User: The target is a DUF3010 domain-containing protein from Gammaproteobacteria.

Target sequence: MKICAVELRSNEAIVCLLSLKDGLFDLPQCRTQKFIMQDSLDNEQMRDFQFAFKKLLDDYKVERVVIRTRETRGKFAGSSVGFKLESAIQLIEGLEVDFMTNADIKQKLKRNPMGIDFRATGLRQFQEAAFTTGYAYLGKY

Starting minibinder: QNPYAKGRTVVLSEEGVIMFYSKPDKNGLVDAYIVSEKTGKEYLLRATKEEAKELALEVVKNQ

Co-folded model of the target and the binder:
Amino acid sequence: MKICAVELRSNEAIVCLLSLKDGLFDLPQCRTQKFIMQDSLDNEQMRDFQFAFKKLLDDYKVERVVIRTRETRGKFAGSSVGFKLESAIQLIEGLEVDFMTNADIKQKLKRNPMGIDFRATGLRQFQEAAFTTGYAYLGKY
Amino acid sequence: QNPYAKGRTVVLSEEGVIMFYSKPDKNGLVDAYIVSEKTGKEYLLRATKEEAKELALEVVKNQ
Repeated sequence: MKICAVELRSNEAIVCLLSLKDGLFDLPQCRTQKFIMQDSLDNEQMRDFQFAFKKLLDDYKVERVVIRTRETRGKFAGSSVGFKLESAIQLIEGLEVDFMTNADIKQKLKRNPMGIDFRATGLRQFQEAAFTTGYAYLGKY
Repeated sequence: QNPYAKGRTVVLSEEGVIMFYSKPDKNGLVDAYIVSEKTGKEYLLRATKEEAKELALEVVKNQ
């Protein structure tokens, strides 16, 4: 199963493609590491984001999106723009979207620690949270 | 960036084996580089993607 793992941070949707088959995680080359929203009050920019995101999923034959959740309130609450981008992804017709909380990720990693250094993946440092989300989601129990 | 990742697909296991492989040529063969982070052993081969993945799994089993 090939997934797109997503971390929403500030005005950005950070992505990482992963698949798991036969105990091996594939990290395919991806043309896009993040999407940046300049003005979320611009309807055309929001539509352009949704289209570009869907296009990326189609081009790489992604089957599911997995989004790292964020708090809606408190000092650690996610940005409002990030929630708008999250909603735009959720509303893509025919797309399966699942969520991983920070607690879910922590529990999965306690049971299945990573045996590799993130830097060995060749991903950009800002992609680590998205990668870890996808790894935890796909990983065996 | 990791130089072995440039233009290559990255494959990893939970057990600390990492592989990089190129795009297939016209005969379906890739250049693959496999490393065990536990042992430091490296493997270079030109093979199909499936054959390279089989070696990576064998390295996982034997490390």

Model: All structures and binding outcomes here are computer predictions, not measurements.

User: What does L to S at binder position 12 do?

Model: L12, in the first strand, forms a backbone hydrogen bond with target F25 and nestles against target F25, L27, I116 and F131. Predicted affinity decreases sharply, and the mutant has no reliable placement. Serine is probably too small and polar for this hydrophobic patch. The starting design remains the baseline.

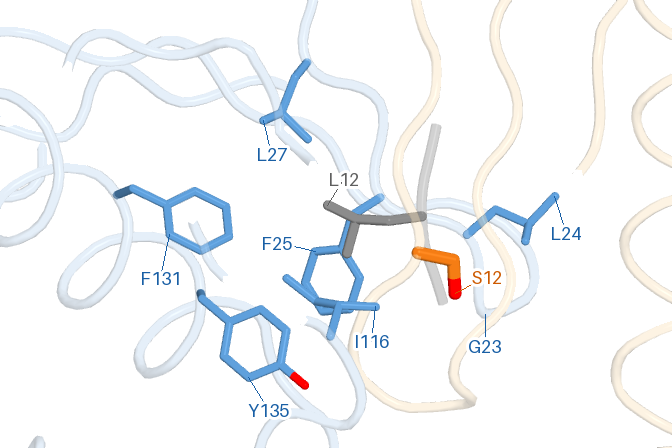
L to S at position 12, overlaid on the baseline pose near target F25, L27, I116 and F131, with the old side chain gray, the new orange and target residues blue. These views use one predicted model apiece and draw its polar contacts as dashes; the discussion ignores those that don't recur across predictions.

User: And F to I at position 20?

Model: F20, in the second strand, only grazes target A120. The mutant comes out behind in the prediction, with its binding position uncertain. So faint a contact does not explain the loss.

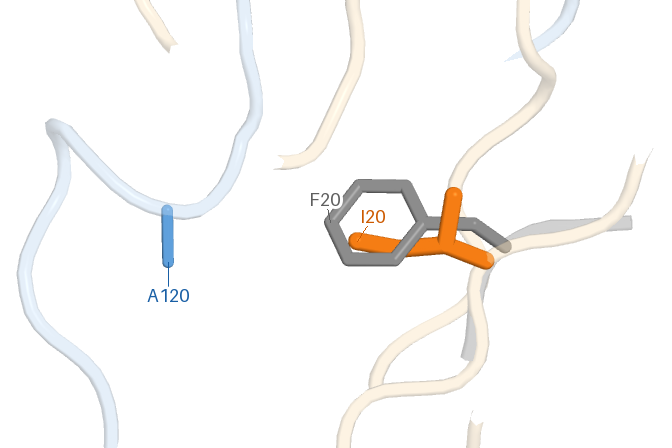
F to I at position 20, beside target A120.

User: What about G to V at position 16?

Model: G16, also in the second strand, brushes target G115 and I116. The predicted effect is strongly negative, and no dependable complex emerges. A side chain may crowd this target loop, or the backbone may need glycine's flexibility.

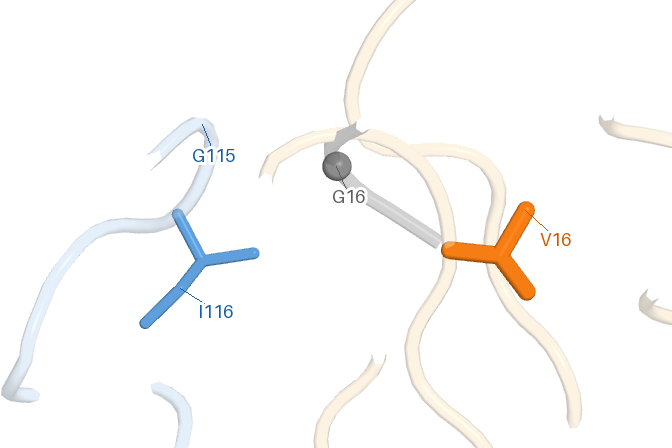
G to V at position 16, overlaid on the baseline pose near target G115 and I116.

User: How does L to F at position 57 fare?

Model: L57, in the binder's helix, rests against target L24. The modelled interface deteriorates greatly, leaving the docking unresolved. The rigid aromatic ring may fit poorly in leucine's space.

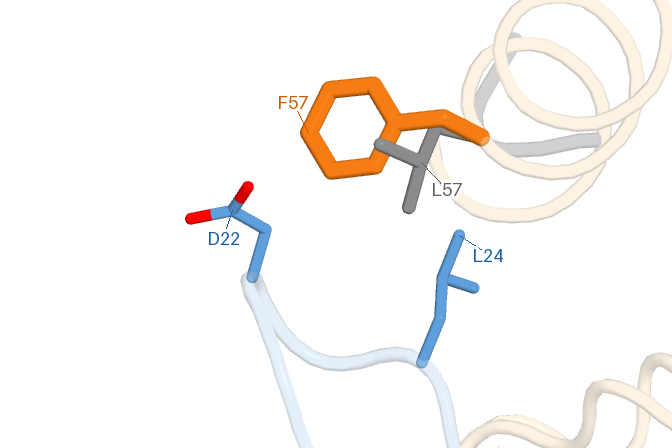
L to F at position 57, near target D22 and L24.

User: And L to S at position 57?

Model: This replaces the same partner of target L24. Predicted affinity decreases steeply, again without a trustworthy placement. Together, these mutants suggest that both leucine's shape and its hydrophobicity matter.

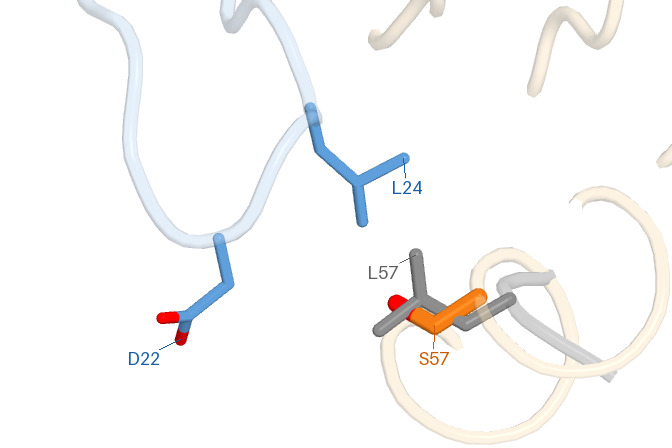
L to S at position 57, near target D22 and L24.

User: What about S to T at position 13?

Model: S13, in the first strand, lightly touches target G23, L24 and I116. The edit is predicted to be deleterious on this baseline, and the bound arrangement is uncertain. The contacts offer no clear reason.

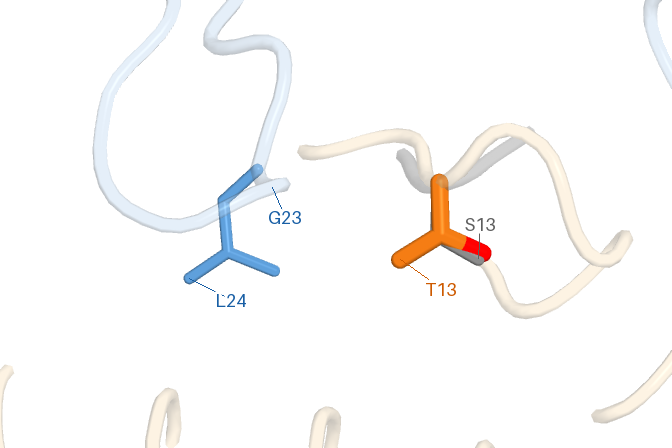
S to T at position 13, beside target G23 and L24.

User: What happens with Y to N at position 21?

Model: Y21, in the second strand, hydrogen-bonds to target D26. This mutant comes out far behind in the prediction and cannot be placed reliably. Asparagine can also donate hydrogen bonds, but is probably too short to reach the carboxylate.

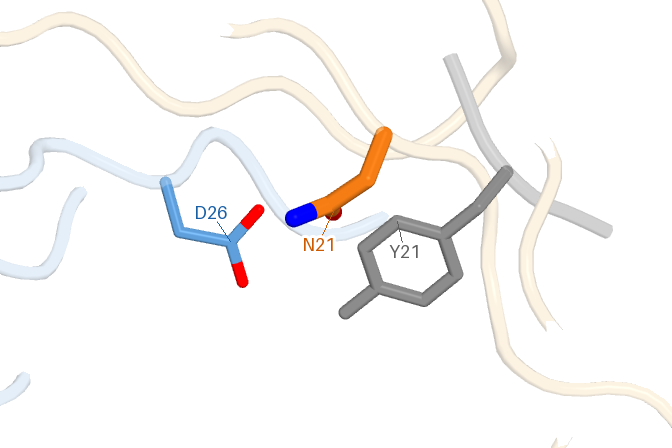
Y to N at position 21, with target D26.

User: And F to V at position 20?

Model: F20 has only its glancing contact with target A120. The predicted effect is negative, with no convincing bound structure. Valine and isoleucine both suit strands, so the missing feature may be the ring's bulk.

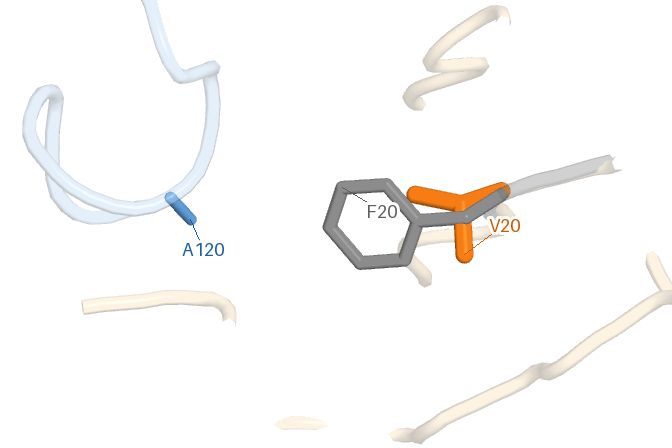
F to V at position 20, beside target A120.

User: What does K to S at position 53 do?

Model: From the helix, K53 lies against target L24 and forms a salt bridge with target D26. Predicted affinity decreases greatly, and the placement becomes unreliable. Serine lacks both the long hydrocarbon stem and the positive charge, which likely accounts for the loss.

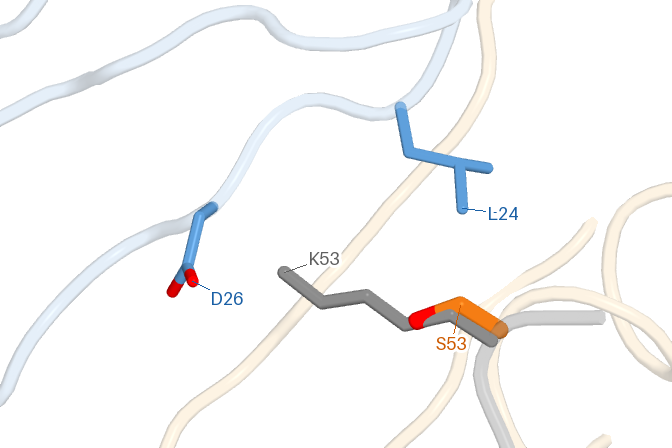
K to S at position 53, near target L24 and D26.

User: How about E to P at position 14?

Model: E14 sits in a loop, against target F25 and Y135, with a backbone hydrogen bond to target G115. Predicted affinity increases greatly, and this mutant becomes the baseline. Proline keeps the same contacts, so they alone do not explain the gain. Its ring may hold the loop in a suitable shape while removing a charge beside the aromatic residues.

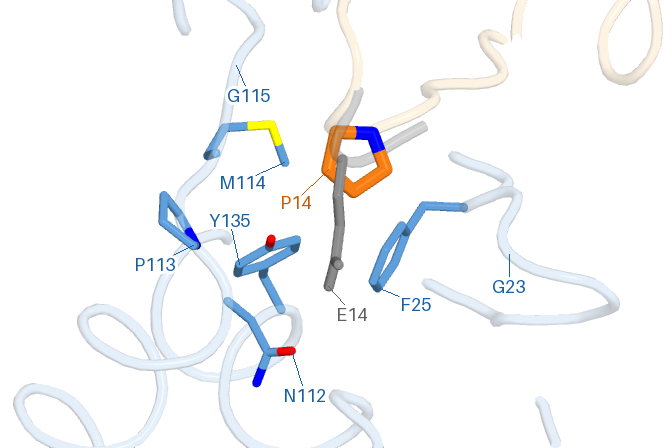
E to P at position 14, near target F25, G115 and Y135.

User: What about P to N at position 14?

Model: P14 touches target F25 and Y135 and bonds to the backbone of target G115. The modelled interface deteriorates sharply. Asparagine retains only the Y135 contact, perhaps because a flexible, polar residue lets the loop shift.

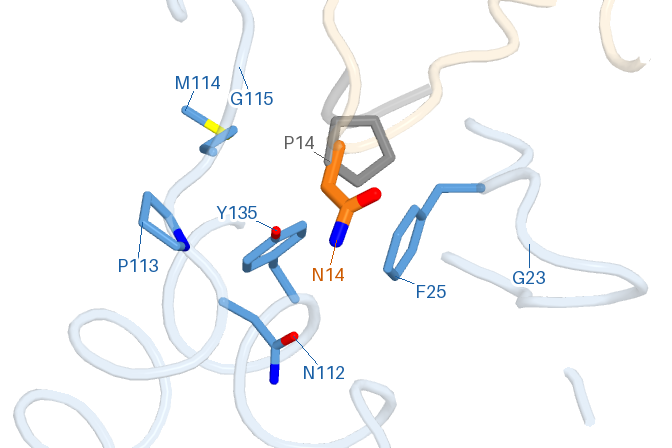
P to N at position 14, near target F25, G115 and Y135.

User: And P to V at position 14?

Model: This replaces the same proline beside target F25, G115 and Y135. The edit is predicted to be strongly deleterious, with no dependable docking. Hydrophobicity alone seems insufficient, which points to proline's constrained backbone. P14 stays.

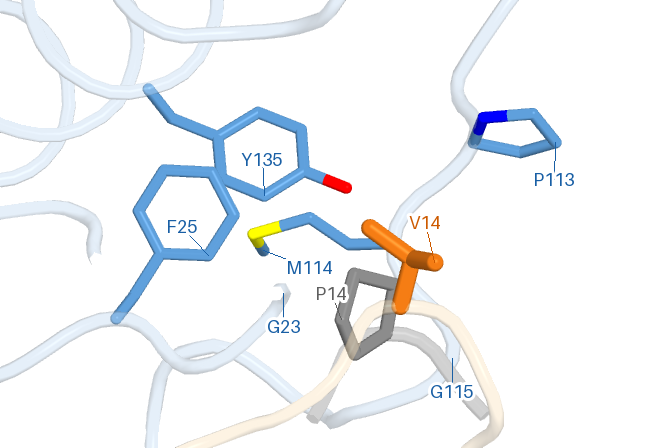
P to V at position 14, near target F25, G115 and Y135.

User: How does L to Y at position 12 fare?

Model: In this baseline, L12 contacts target F25, L27, M114 and F131, with its backbone bonded to F25. The mutant comes out far behind in the prediction. Tyrosine keeps the bond and the F25 and F131 contacts, but trades target L27 and M114 for I116 and Y135. Its larger, polar-tipped ring probably fits the patch less well.

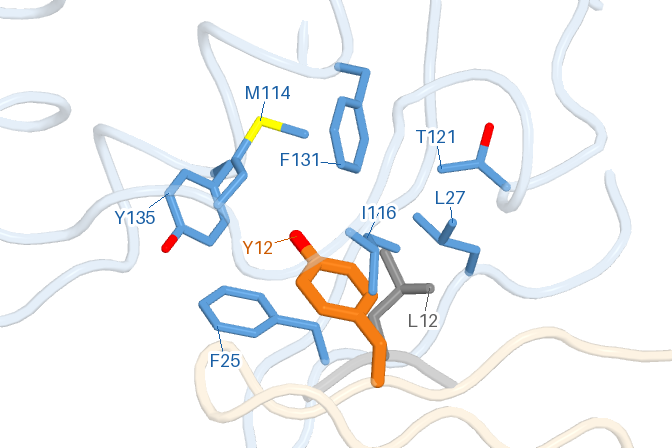
L to Y at position 12, among target F25, L27, M114, I116, F131 and Y135.

User: What about V to L at position 10?

Model: V10, in the first strand, pairs its backbone with target L27 and leans on target L27 and T121. The predicted effect is positive, so L10 joins P14 in the baseline. The partners are unchanged, but the longer side chain may fill the space between them more snugly.

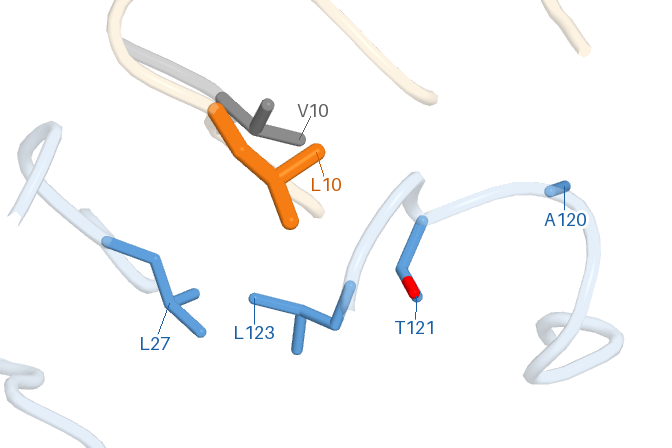
V to L at position 10, near target L27, T121 and L123.

User: And G to M at position 16?

Model: G16 makes only light contact with target G115 and I116. Predicted affinity decreases sharply, leaving no credible placement. Since flexible methionine and branched valine both fare poorly, there may be little room for a side chain here.

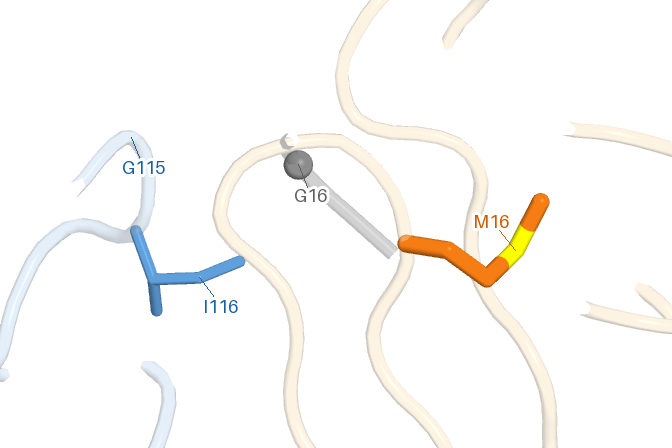
G to M at position 16, overlaid on the baseline pose near target G115 and I116.

User: What does T to S at position 9 do?

Model: T9, in the first strand, skims target D26, L27, P28 and Q29. The modelled interface improves greatly, and S9 enters the baseline. Serine sits against target P28 and hydrogen-bonds to the backbone of target Q29. Elsewhere, target D26 gains packing from binder Y21 and a salt bridge with binder K49, while binder L12 and E37 lose contact with target L27 and I116, respectively. Removing the methyl group may let the strand settle closer and shift its neighbours.

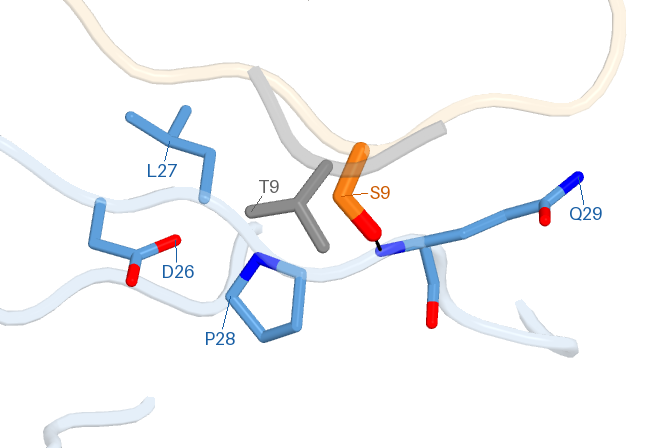
T to S at position 9, along target D26, L27, P28 and Q29.

User: What about S to T at position 13 on this baseline?

Model: S13 still just brushes target G23, L24 and I116. The edit is predicted to be roughly neutral, and the baseline keeps serine. Threonine makes the same faint contacts, though binder P14 loses its packing against target M114. The earlier penalty for this edit apparently depends on the surrounding sequence.

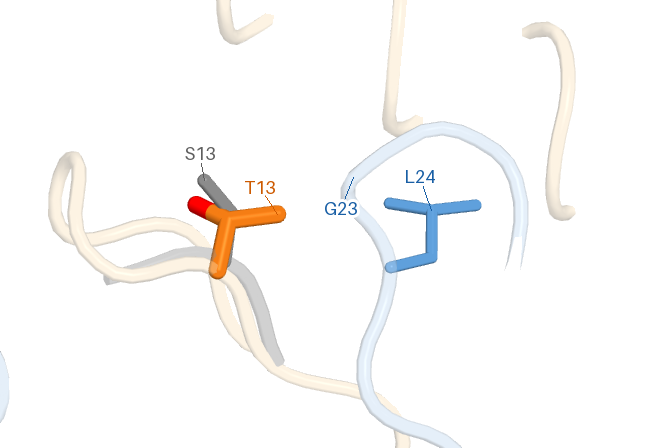
S to T at position 13, beside target G23 and L24.

User: Which design ranks highest overall?

Model: The one combining S9, L10 and P14, which comes out far ahead of the start in the prediction and has a confidently modelled interface.

Its sequence: QNPYAKGRSLVLSPEGVIMFYSKPDKNGLVDAYIVSEKTGKEYLLRATKEEAKELALEVVKNQ

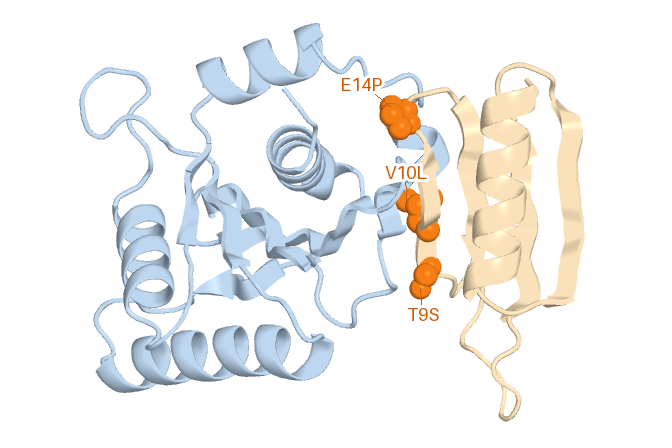
The whole complex, with the target pale blue, the binder pale orange and side chains that differ from the start as orange spheres.

User: What does this target want from a binder?

Model: The predictions favor a binder strand whose backbone pairs with target F25 and L27. Leucine suits binder position 10, against target L27, T121 and L123, and position 12, against target F25, M114 and F131. They also favor a small hydrogen-bonding serine at position 9, by target P28 and Q29, and a rigid proline at 14, by target F25 and Y135.

Around target D26, they favor long polar side chains: binder Y21 for a hydrogen bond and K53 for a salt bridge, joined in the model by K49. Target L24 is covered by binder V11, L57 and the stem of K53.

On the binder, the predictions argue against serine or the tested aromatic rings at 12 and 57, shortening Y21 or K53, replacing P14, adding bulk at G16, and trading F20 for a smaller branched residue.